Student: The target is a Sel1 repeat family protein from Pseudomonadaceae: MRTLNVSSFIFGLAIHCAPVFASTLSPAAEQHYEQARSSLEQAQQMLADSKGFSAGKLEVVIDNANAELQKATELGHPAAAFFQARLILNMPGSDTEKRSQACSLLESWAEKGFVAAAVMNFRKCDRSYLRFDDASPEHQAVLRALSSSLAGSDPAQAHYPFPQDASQCFGAGATEIVALSQAQFRAEAEYILGSTQQPEDADTAKRLVAWLDASADHGCQMAMDPRPFLRKLSGNQ

The starting nanobody, numbered sequentially, is: QVQLVESGGGLVQAGGSLRLSCAASGSPFRPNLMGWYRQAPGKQRELVAAILYDGDIDYADSVKGRFTLSRDNAKNTVYLQMNSLKPEDTAVYYCNVRFYRQYWGQGTQVTVSS

In silico complex, binder last:
């Protein structure tokens, strides 16, 4: 007696495995994140209102966003961690301890493949780069986090796009906020890796060209201008 | 070759103002950072102010509120407006520009007399 159901058992098992387990985030984490995003959008609308707004009401809205971001971040939500860090790092007068914690959070997520966090970590947290200390362990750790973020899958893929303040690859040349996809953040990270390290010898120059090639392939026009110069230093014409 | 053209230094009385400028040319890179450092006789070179491509600025505490850094990305030029100058601001001021590596200007003397 031949079983007619062997193929349907195999197909049934394959159907159950793929889409349900792509996300590890709890519904509670997503709910806290969405509440925070709603509060942040409300705050942006209040700040843009030319007729003014209540400073006390704005403070309550921002406090609510912070509390919801904190809850979602504690539940392992990568996008909540990104917006929590962005809020702290963009706020004038935030204290050194809060800034340090935000930077550690970004570095941790960058090492897990979150490229938008890696880009913000470089832009907002690399104080050694601001002091032109390229050999510092701090600067090298930020560069390693950038390269790590480009390996493997991005834990925040489902939550792209994210805001980038003054994108070098995709901005209009002004200091505007541009929402970037995961692929566009990869191009930003690759551009940073190719344009912020010294080509002291041919081997280094070759690695920088490889980063700029990858960035250009991902749509960063800024990556095209330096390549001929670096190819000469690498010994490749 | 990268060239940095500095201007605007000189002698000024305490309380006066000066404006330094530095234009970068000769690189196919767009600068990631432009800024000013200073070195007084017998002292180490110190940051005065630096501006990133996106407009973020880092000022030394000793100059906050008195100095203003600005940048013209189209001209690859950075400006340092120095107001309320003090004798302790006397130093050689160096333009610094960061592409893939850092470049230094030859320096311009600022002297603030009592």
């Amino acid at each position: 007696m031949r079983t007619l159901n062997v193929s349907s058992f195999i197909f049934g098992l394959a159907i159950h495995c793929a889409p349900v387990f792509a996300s590890t985030l709890s519904p509670a984490a997503e709910q806290h994140y969405e509440q925070a995003r709603s509060s942040l959008e409300q705050a942006q609308q209040m700040l843009a209102d030319s007729k003014g707004f209540s400073a006390g009401k704005l403070e309550v809205v921002i406090d609510n966003a912070n509390a919801e971001l904190q809850k979602a971040t504690e539940l392992g939500h990568p996008a909540a961690a990104f917006f929590q860090a962005r809020l702290i790092l963009n706020m004038p007068g935030s204290d050194t301890e809060k800034r340090s914690q935000a930077c550690s959070l970004l570095e941790s997520w960058a090492e897990k493949g979150f490229v938008a966090a890696a880009v913000m970590n470089f832009r907002k947290c690399d104080r050694s780069y601001l002091r032109f200390d390229d050999a510092s362990p701090e600067h090298q750790a930020v560069l390693r986090a950038l390269s790590s973020s480009l390996a493997g899958s991005d834990p925040a893929q489902a939550h792209y796009p994210f805001p980038q303040d003054a994108s070098q690859c995709f901005g209009a040349g002004a200091t505007e906020i541009v929402a970037l996809s995961q692929a566009q953040f990869r191009a930003e990270a690759e551009y940073i890796l190719g344009s912020t390290q010294q080509p002291e010898d041919a081997d280094t120059a070759k690695r920088l060209v490889a980063w700029l090639d990858a960035s250009a392939d991902h749509g960063c026009q800024m990556a095209m201008d330096p390549r001929p110069f670096l190819r000469k230093l690498s010994g490749n014409q | 070759q990268v060239q940095l053209v500095e201007s605007g230094g000189g002698l000024v009385q305490a309380g006066g103002s000066l404006r330094l400028s530095c234009a970068a040319s000769g690189s196919p890179f767009r600068p990631n950072l432009m800024g000013w450092y200073r070195q007084a006789p017998g002292k180490q070179r110190e940051l005065v102010a630096a501006i990133l491509y996106d407009g973020d600025i880092d000022y030394a505490d000793s100059v906050k509120g008195r100095f203003t850094l600005s940048r013209d990305n189209a001209k690859n030029t950075v400006y340092l407006q120095m107001n309320s100058l003090k004798p302790e601001d006397t130093a050689v001021y160096y333009c610094n520009v960061r592409f893939y590596r850092q470049y230094w200007g030859q320096g311009t003397q600022v002297t603030v007399s009592s």

Tutor: Every structure and binding outcome here is computed, not measured.

Student: After aspartate 56 to asparagine and aspartate 58 to leucine in CDR2, plus arginine 98 to lysine in CDR3, how does the binder compare with the starting reference?

Tutor: It is predicted to bind worse. Arg98 had a salt bridge to target Asp134 and lay against Tyr129 and Phe132, while both aspartates were peripheral. The variant has no reliable pose, leaving the cause open.

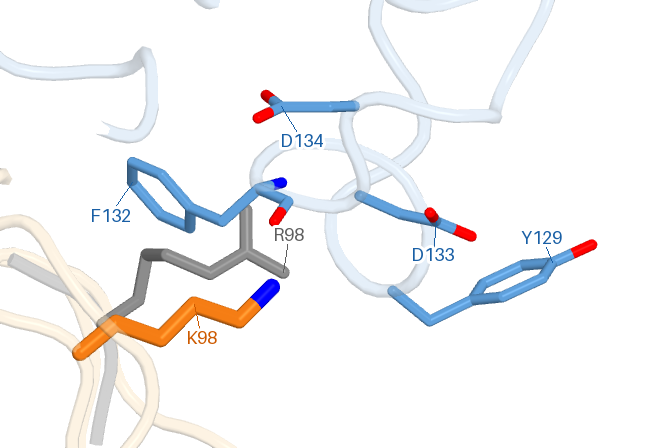
Arginine 98 to lysine near target Phe132 and Asp134, with the old side chain gray, the new orange and the target blue. Throughout, dashed lines are the polar contacts of just the one model drawn; the text follows the consensus of the predictions, so the two can differ.

Student: What happens to binding with arginine 30 to phenylalanine in CDR1 and aspartate 54 to asparagine in CDR2?

Tutor: It likely goes down. Arg30 rested on target Met222 and Asp54 on Ala166. Both lose their charge, but the variant's placement is too uncertain to explain the decline.

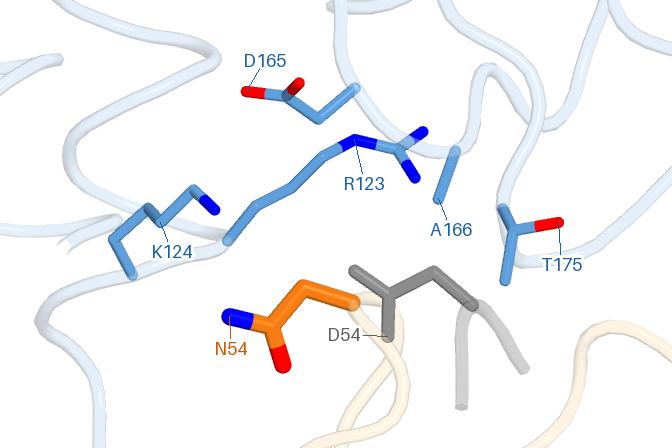
Aspartate 54 to asparagine near target Lys124 and Ala166.

Student: Would it bind better or worse after proline 28 to threonine and asparagine 32 to proline in CDR1, with phenylalanine 99 to tyrosine in CDR3?

Tutor: Better, by prediction, so this becomes the reference. Phe99 only grazed the target, whereas Tyr99 hydrogen-bonds to target Tyr191 and Asp225, plausibly through its added hydroxyl. Pro32 trades hydrogen bonds to target Gln168 and Ser195 for packing on Thr196, and Thr28 stays marginal. The replacements share the credit.

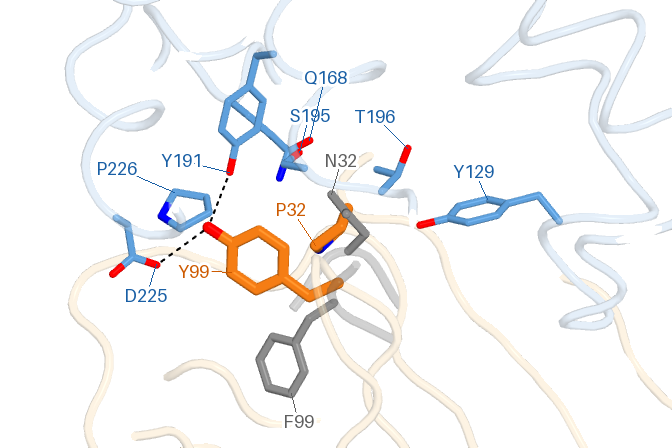
Phenylalanine 99 to tyrosine and asparagine 32 to proline near target Tyr191, Thr196 and Asp225.

Student: Will aspartate 56 to tyrosine, with tyrosine 100 to isoleucine in CDR3, let it engage more strongly?

Tutor: No, the prediction is far weaker binding, without a dependable pose. Tyr100 had a backbone hydrogen bond to target Ser195 and packed against Pro226 and Phe229. Branched isoleucine may fit there poorly, though the bulky Tyr56 could also matter.

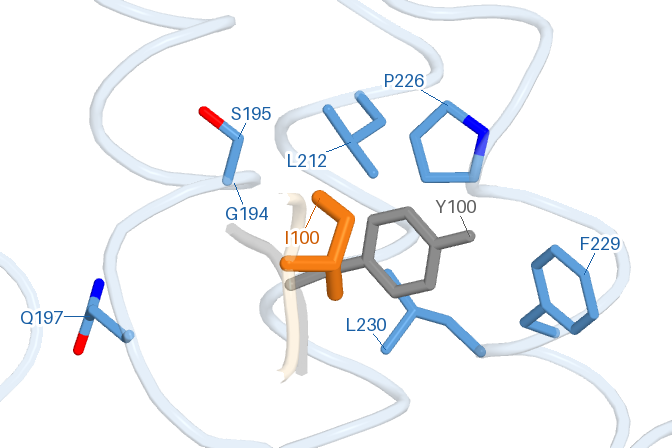
Tyrosine 100 to isoleucine near target Ser195, Pro226 and Phe229.

Student: How does it compare following threonine 28 to proline, aspartate 54 to glutamine and tyrosine 100 to histidine?

Tutor: Predicted binding is worse than the reference's. His100 keeps target Phe229 but loses Pro226 and the Ser195 bond. Neutral Gln54 gives up the salt bridge that Asp54 now makes to target Lys124, and Pro28 remains on the fringe.

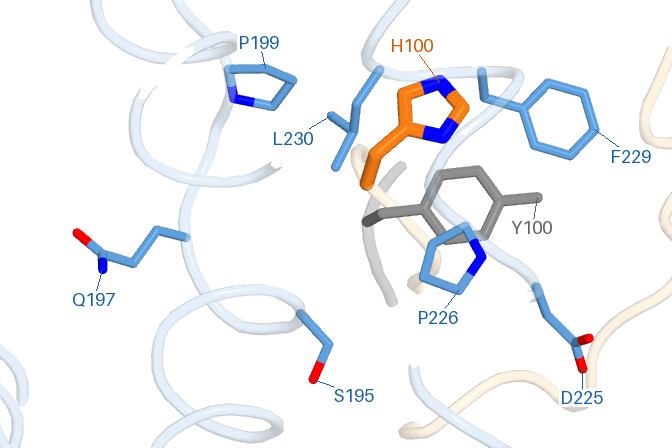
Tyrosine 100 to histidine near target Ser195, Pro226 and Phe229.

Student: What happens with leucine 52 to valine and aspartate 54 to valine, both in CDR2?

Tutor: Binding likely falls. Leu52 touched target Arg123, Tyr129 and Leu130, while the shorter valine reaches only Leu130. Val54 exchanges the Lys124 salt bridge for contact with target Ala166 and Ala174, perhaps a poor trade beside basic residues.

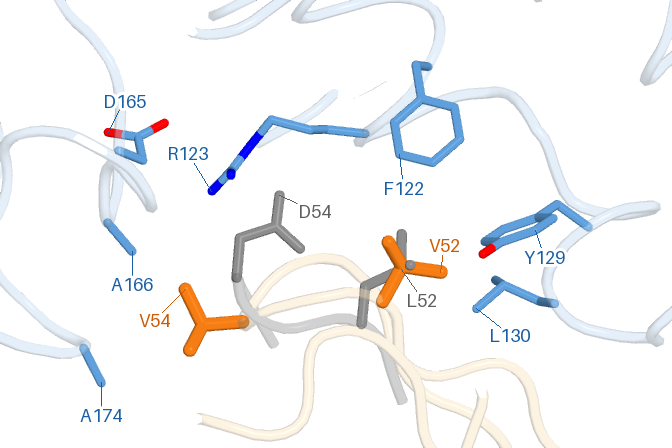
Aspartate 54 to valine and leucine 52 to valine near target Arg123, Leu130 and Ala166.

Student: Is it better or worse after leucine 52 to serine and arginine 98 to lysine?

Tutor: Better in the modelling, and both replacements carry forward. Lys98 retains target Phe132 and the Asp134 salt bridge but leaves Tyr129, and Ser52 merely brushes Leu130. Tyr100 gains target Leu230, yet the contacts hardly explain the improvement. It does suggest that Leu52's packing is dispensable and that lysine alone does not account for the first round.

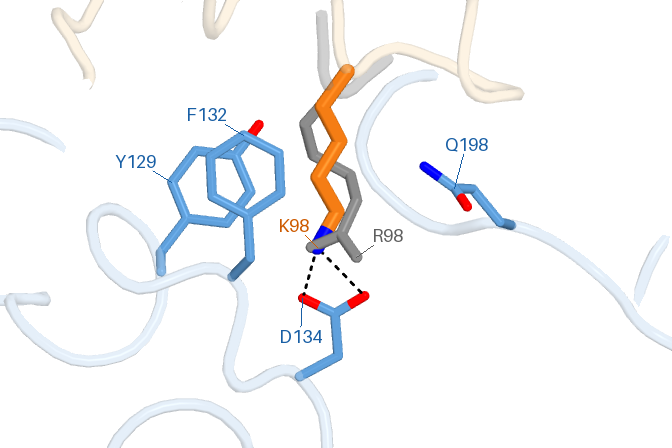
Arginine 98 to lysine near target Tyr129, Phe132 and Asp134.

Student: Will proline 32 to leucine, tyrosine 99 to leucine and arginine 101 to leucine strengthen binding?

Tutor: No, it is expected to be much weaker. Leu99 still meets target Ser195, but its side chain cannot hydrogen-bond to Tyr191 or Asp225. Leu32 shifts from target Thr196 to Phe122 and Gln168. In CDR3, Leu101 keeps target Phe229 and adds Pro199, apparently without compensating.

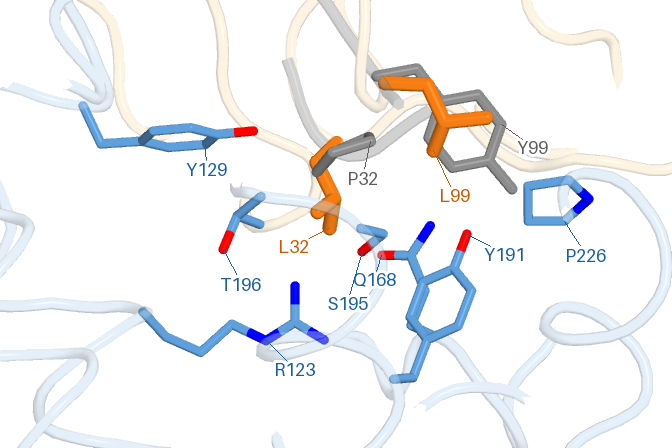
Tyrosine 99 to leucine and proline 32 to leucine near target Gln168, Tyr191 and Ser195.

Student: How does it fare with leucine 33 to tyrosine in CDR1 and tyrosine 99 to valine?

Tutor: It is predicted to bind far worse. Leu33 nestled among target Tyr129, Leu130 and Phe132, whereas the larger tyrosine swaps Phe132 for Phe122. Val99 scarcely reaches the target and loses tyrosine's hydrogen bonds.

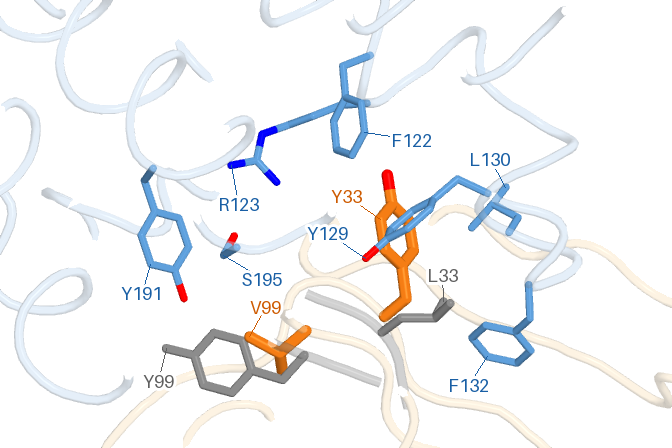
Tyrosine 99 to valine and leucine 33 to tyrosine near target Tyr129, Phe132 and Tyr191.

Student: What do aspartate 56 to glutamine and, in CDR3, glutamine 102 to glutamate do to binding?

Tutor: It likely rises, making this the reference. Lys98 gains a hydrogen bond to target Phe132's backbone. However, Gln56 drops a salt bridge that Asp56 had formed with target Lys124, and position 102 stays peripheral, so the cause is unclear.

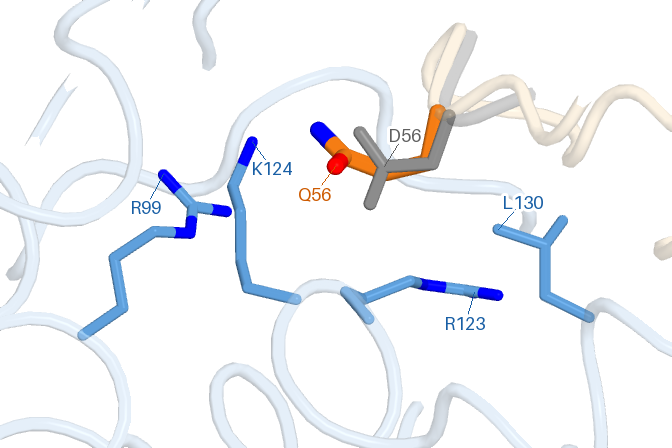
Aspartate 56 to glutamine near target Arg123, Lys124 and Leu130.

Student: Would proline 32 to glycine and aspartate 54 to glutamate make it better or worse?

Tutor: Worse, the predictions suggest. Gly32 loses target Thr196 and may loosen CDR1. The longer Glu54 pairs with target Arg123 instead of Lys124, and Lys98's bond to the Phe132 backbone disappears.

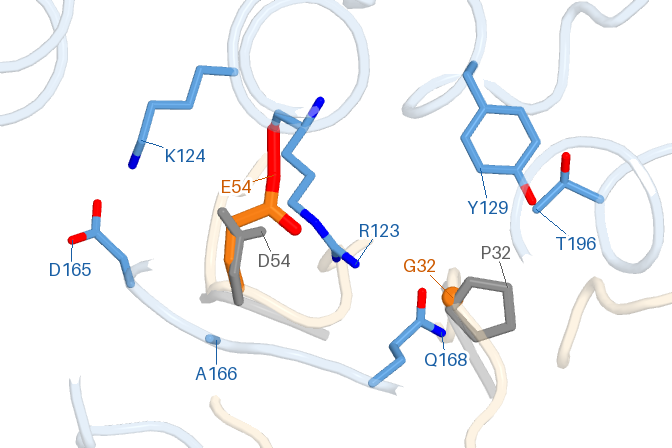
Aspartate 54 to glutamate and proline 32 to glycine near target Arg123, Lys124 and Thr196.

Student: Will proline 31 to glycine and leucine 33 to tyrosine tighten its hold?

Tutor: No, computed binding drops sharply. Position 31 only skims target Gln168 either way, but Tyr33 loses Tyr129 and Leu130, keeping just Phe132. Nearby, Arg30 and Pro32 let go of target Gln168 and Thr196. Tyrosine may be too large here, though it never appears alone.

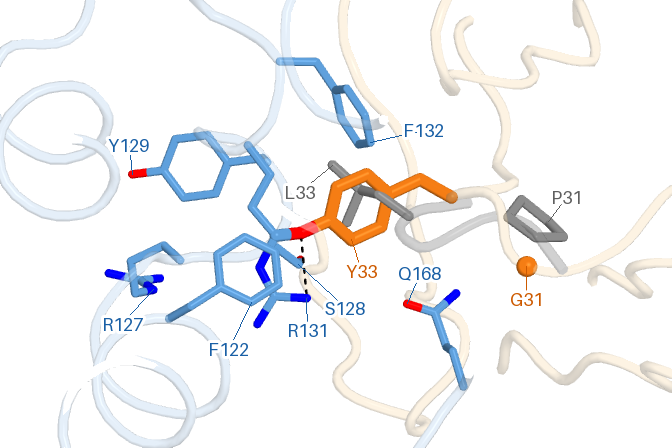
Leucine 33 to tyrosine and proline 31 to glycine near target Tyr129, Phe132 and Gln168.

Student: How does it compare following methionine 34 to leucine in CDR1, tyrosine 99 to phenylalanine and tyrosine 100 to phenylalanine?

Tutor: Its predicted binding is much worse. Both rings still pack, but Phe99 lacks the hydrogen bonds to target Tyr191, Asp225 and Gln198, and Phe100 loses the backbone bond to Ser195. Position 34 hardly participates. I infer that hydrophobic packing alone is insufficient here.

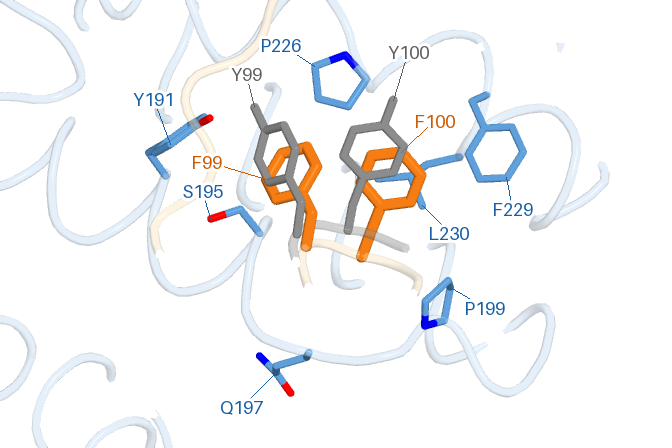
Tyrosine 100 to phenylalanine and tyrosine 99 to phenylalanine near target Tyr191, Ser195 and Phe229.

Student: What happens with aspartate 54 to serine and aspartate 58 to phenylalanine?

Tutor: Binding likely improves, and this is the new reference. The aspartates' salt bridges to target Lys124 and Arg131 go. Instead, compact Ser54 hydrogen-bonds to target Arg123's backbone, Phe58 lies against Leu130 and Arg131, and Gln56 settles onto Leu130. Close fit may count for more than charge pairing here.

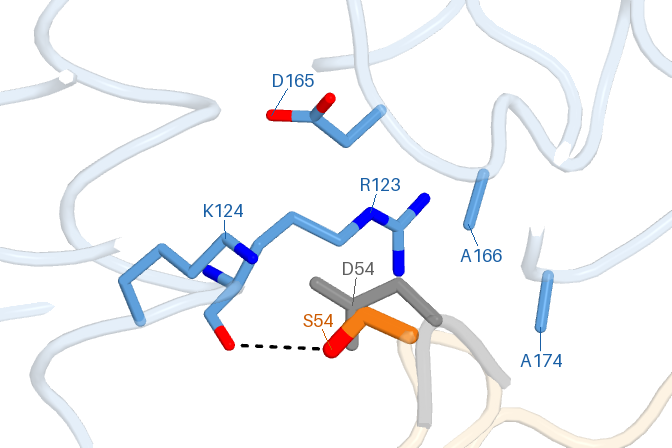
Aspartate 54 to serine near target Arg123 and Lys124.

Student: Would it bind better or worse after tyrosine 53 to methionine in CDR2 and tyrosine 99 to serine?

Tutor: Neither, it should be similar, so the reference stays. Met53 keeps target Ala166 and Gln168. Ser99 loses tyrosine's hydrogen bonds, while Arg30 gains contacts with target Ser167 and Gln168, possibly offsetting that. Tyr99's bonds therefore seem dispensable in this setting, and a small polar residue may be tolerated better than a nonpolar one.

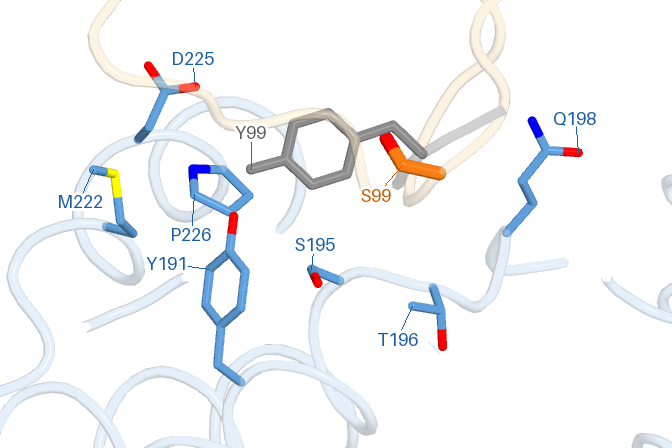
Tyrosine 99 to serine near target Tyr191, Ser195 and Asp225.

Student: Will alanine 50 to methionine and serine 54 to glutamine, both in CDR2, give stronger engagement?

Tutor: No, far weaker engagement is predicted. Ala50 sat against target Phe132, a contact both Met50 and Asn96 lose, and Lys98's salt bridge to Asp134 breaks. Gln54 bonds to target Ala166's backbone instead of Arg123's. The added bulk may push the binder out of place.

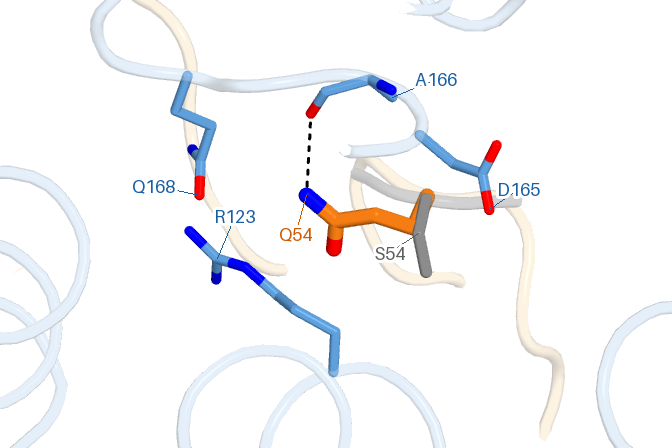
Serine 54 to glutamine near target Arg123 and Ala166.

Student: How does it compare after alanine 50 to tryptophan, tyrosine 53 to phenylalanine and glutamine 56 to phenylalanine?

Tutor: It is expected to bind far worse, and no trustworthy pose emerges. Ala50 had touched target Phe132, Tyr53 had met Ala166 and Gln168, and Gln56 had rested on Lys124 and Leu130. Crowding at 50 is plausible but unproven.

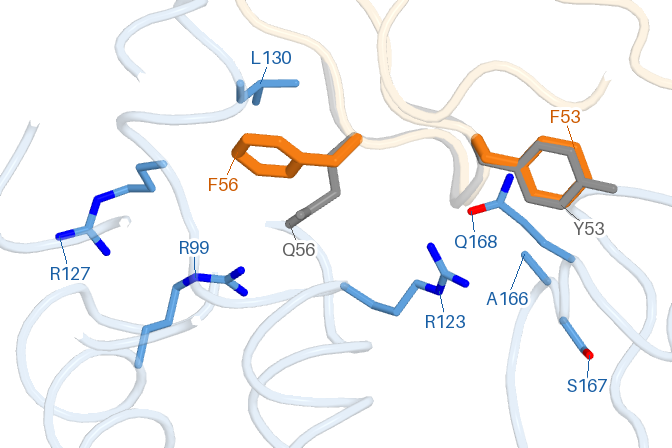
Glutamine 56 to phenylalanine and tyrosine 53 to phenylalanine, laid onto the earlier design's pose, near target Leu130, Ala166 and Gln168.

Student: Which design comes out best?

Tutor: The one from the round introducing Ser54 and Phe58, which also carries Thr28, Pro32, Ser52, Gln56, Lys98, Tyr99 and Glu102. It has a confidently modelled interface and is predicted to bind far better than the start: QVQLVESGGGLVQAGGSLRLSCAASGSTFRPPLMGWYRQAPGKQRELVAAISYSGQIFYADSVKGRFTLSRDNAKNTVYLQMNSLKPEDTAVYYCNVKYYREYWGQGTQVTVSS

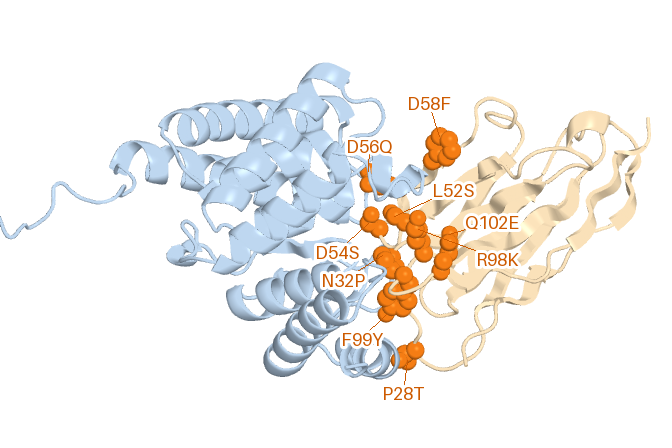
The whole final complex, with the target pale blue, the binder pale orange and side chains that differ from the start as orange spheres.

Student: What does this target want from a binder?

Tutor: The predictions favor a snug fit around target Tyr129, Leu130 and Phe132, supplied by binder Leu33, framework Tyr37, Asn96 and a small Ala50, with positively charged Lys98 reaching target Asp134. They favor Tyr100 against target Ser195 and Phe229, and Tyr99 bonding to Tyr191 and Asp225, though serine there can be tolerated. Pro32 suits target Thr196, and in CDR2 a small polar 54 and an aromatic 58 suit target Arg123 and Arg131.

They disfavor bulk at 33 and 50, longer side chains at 54, nonpolar residues at 99 and replacing Tyr100. Since the replacements always come in groups, each preference remains an inference.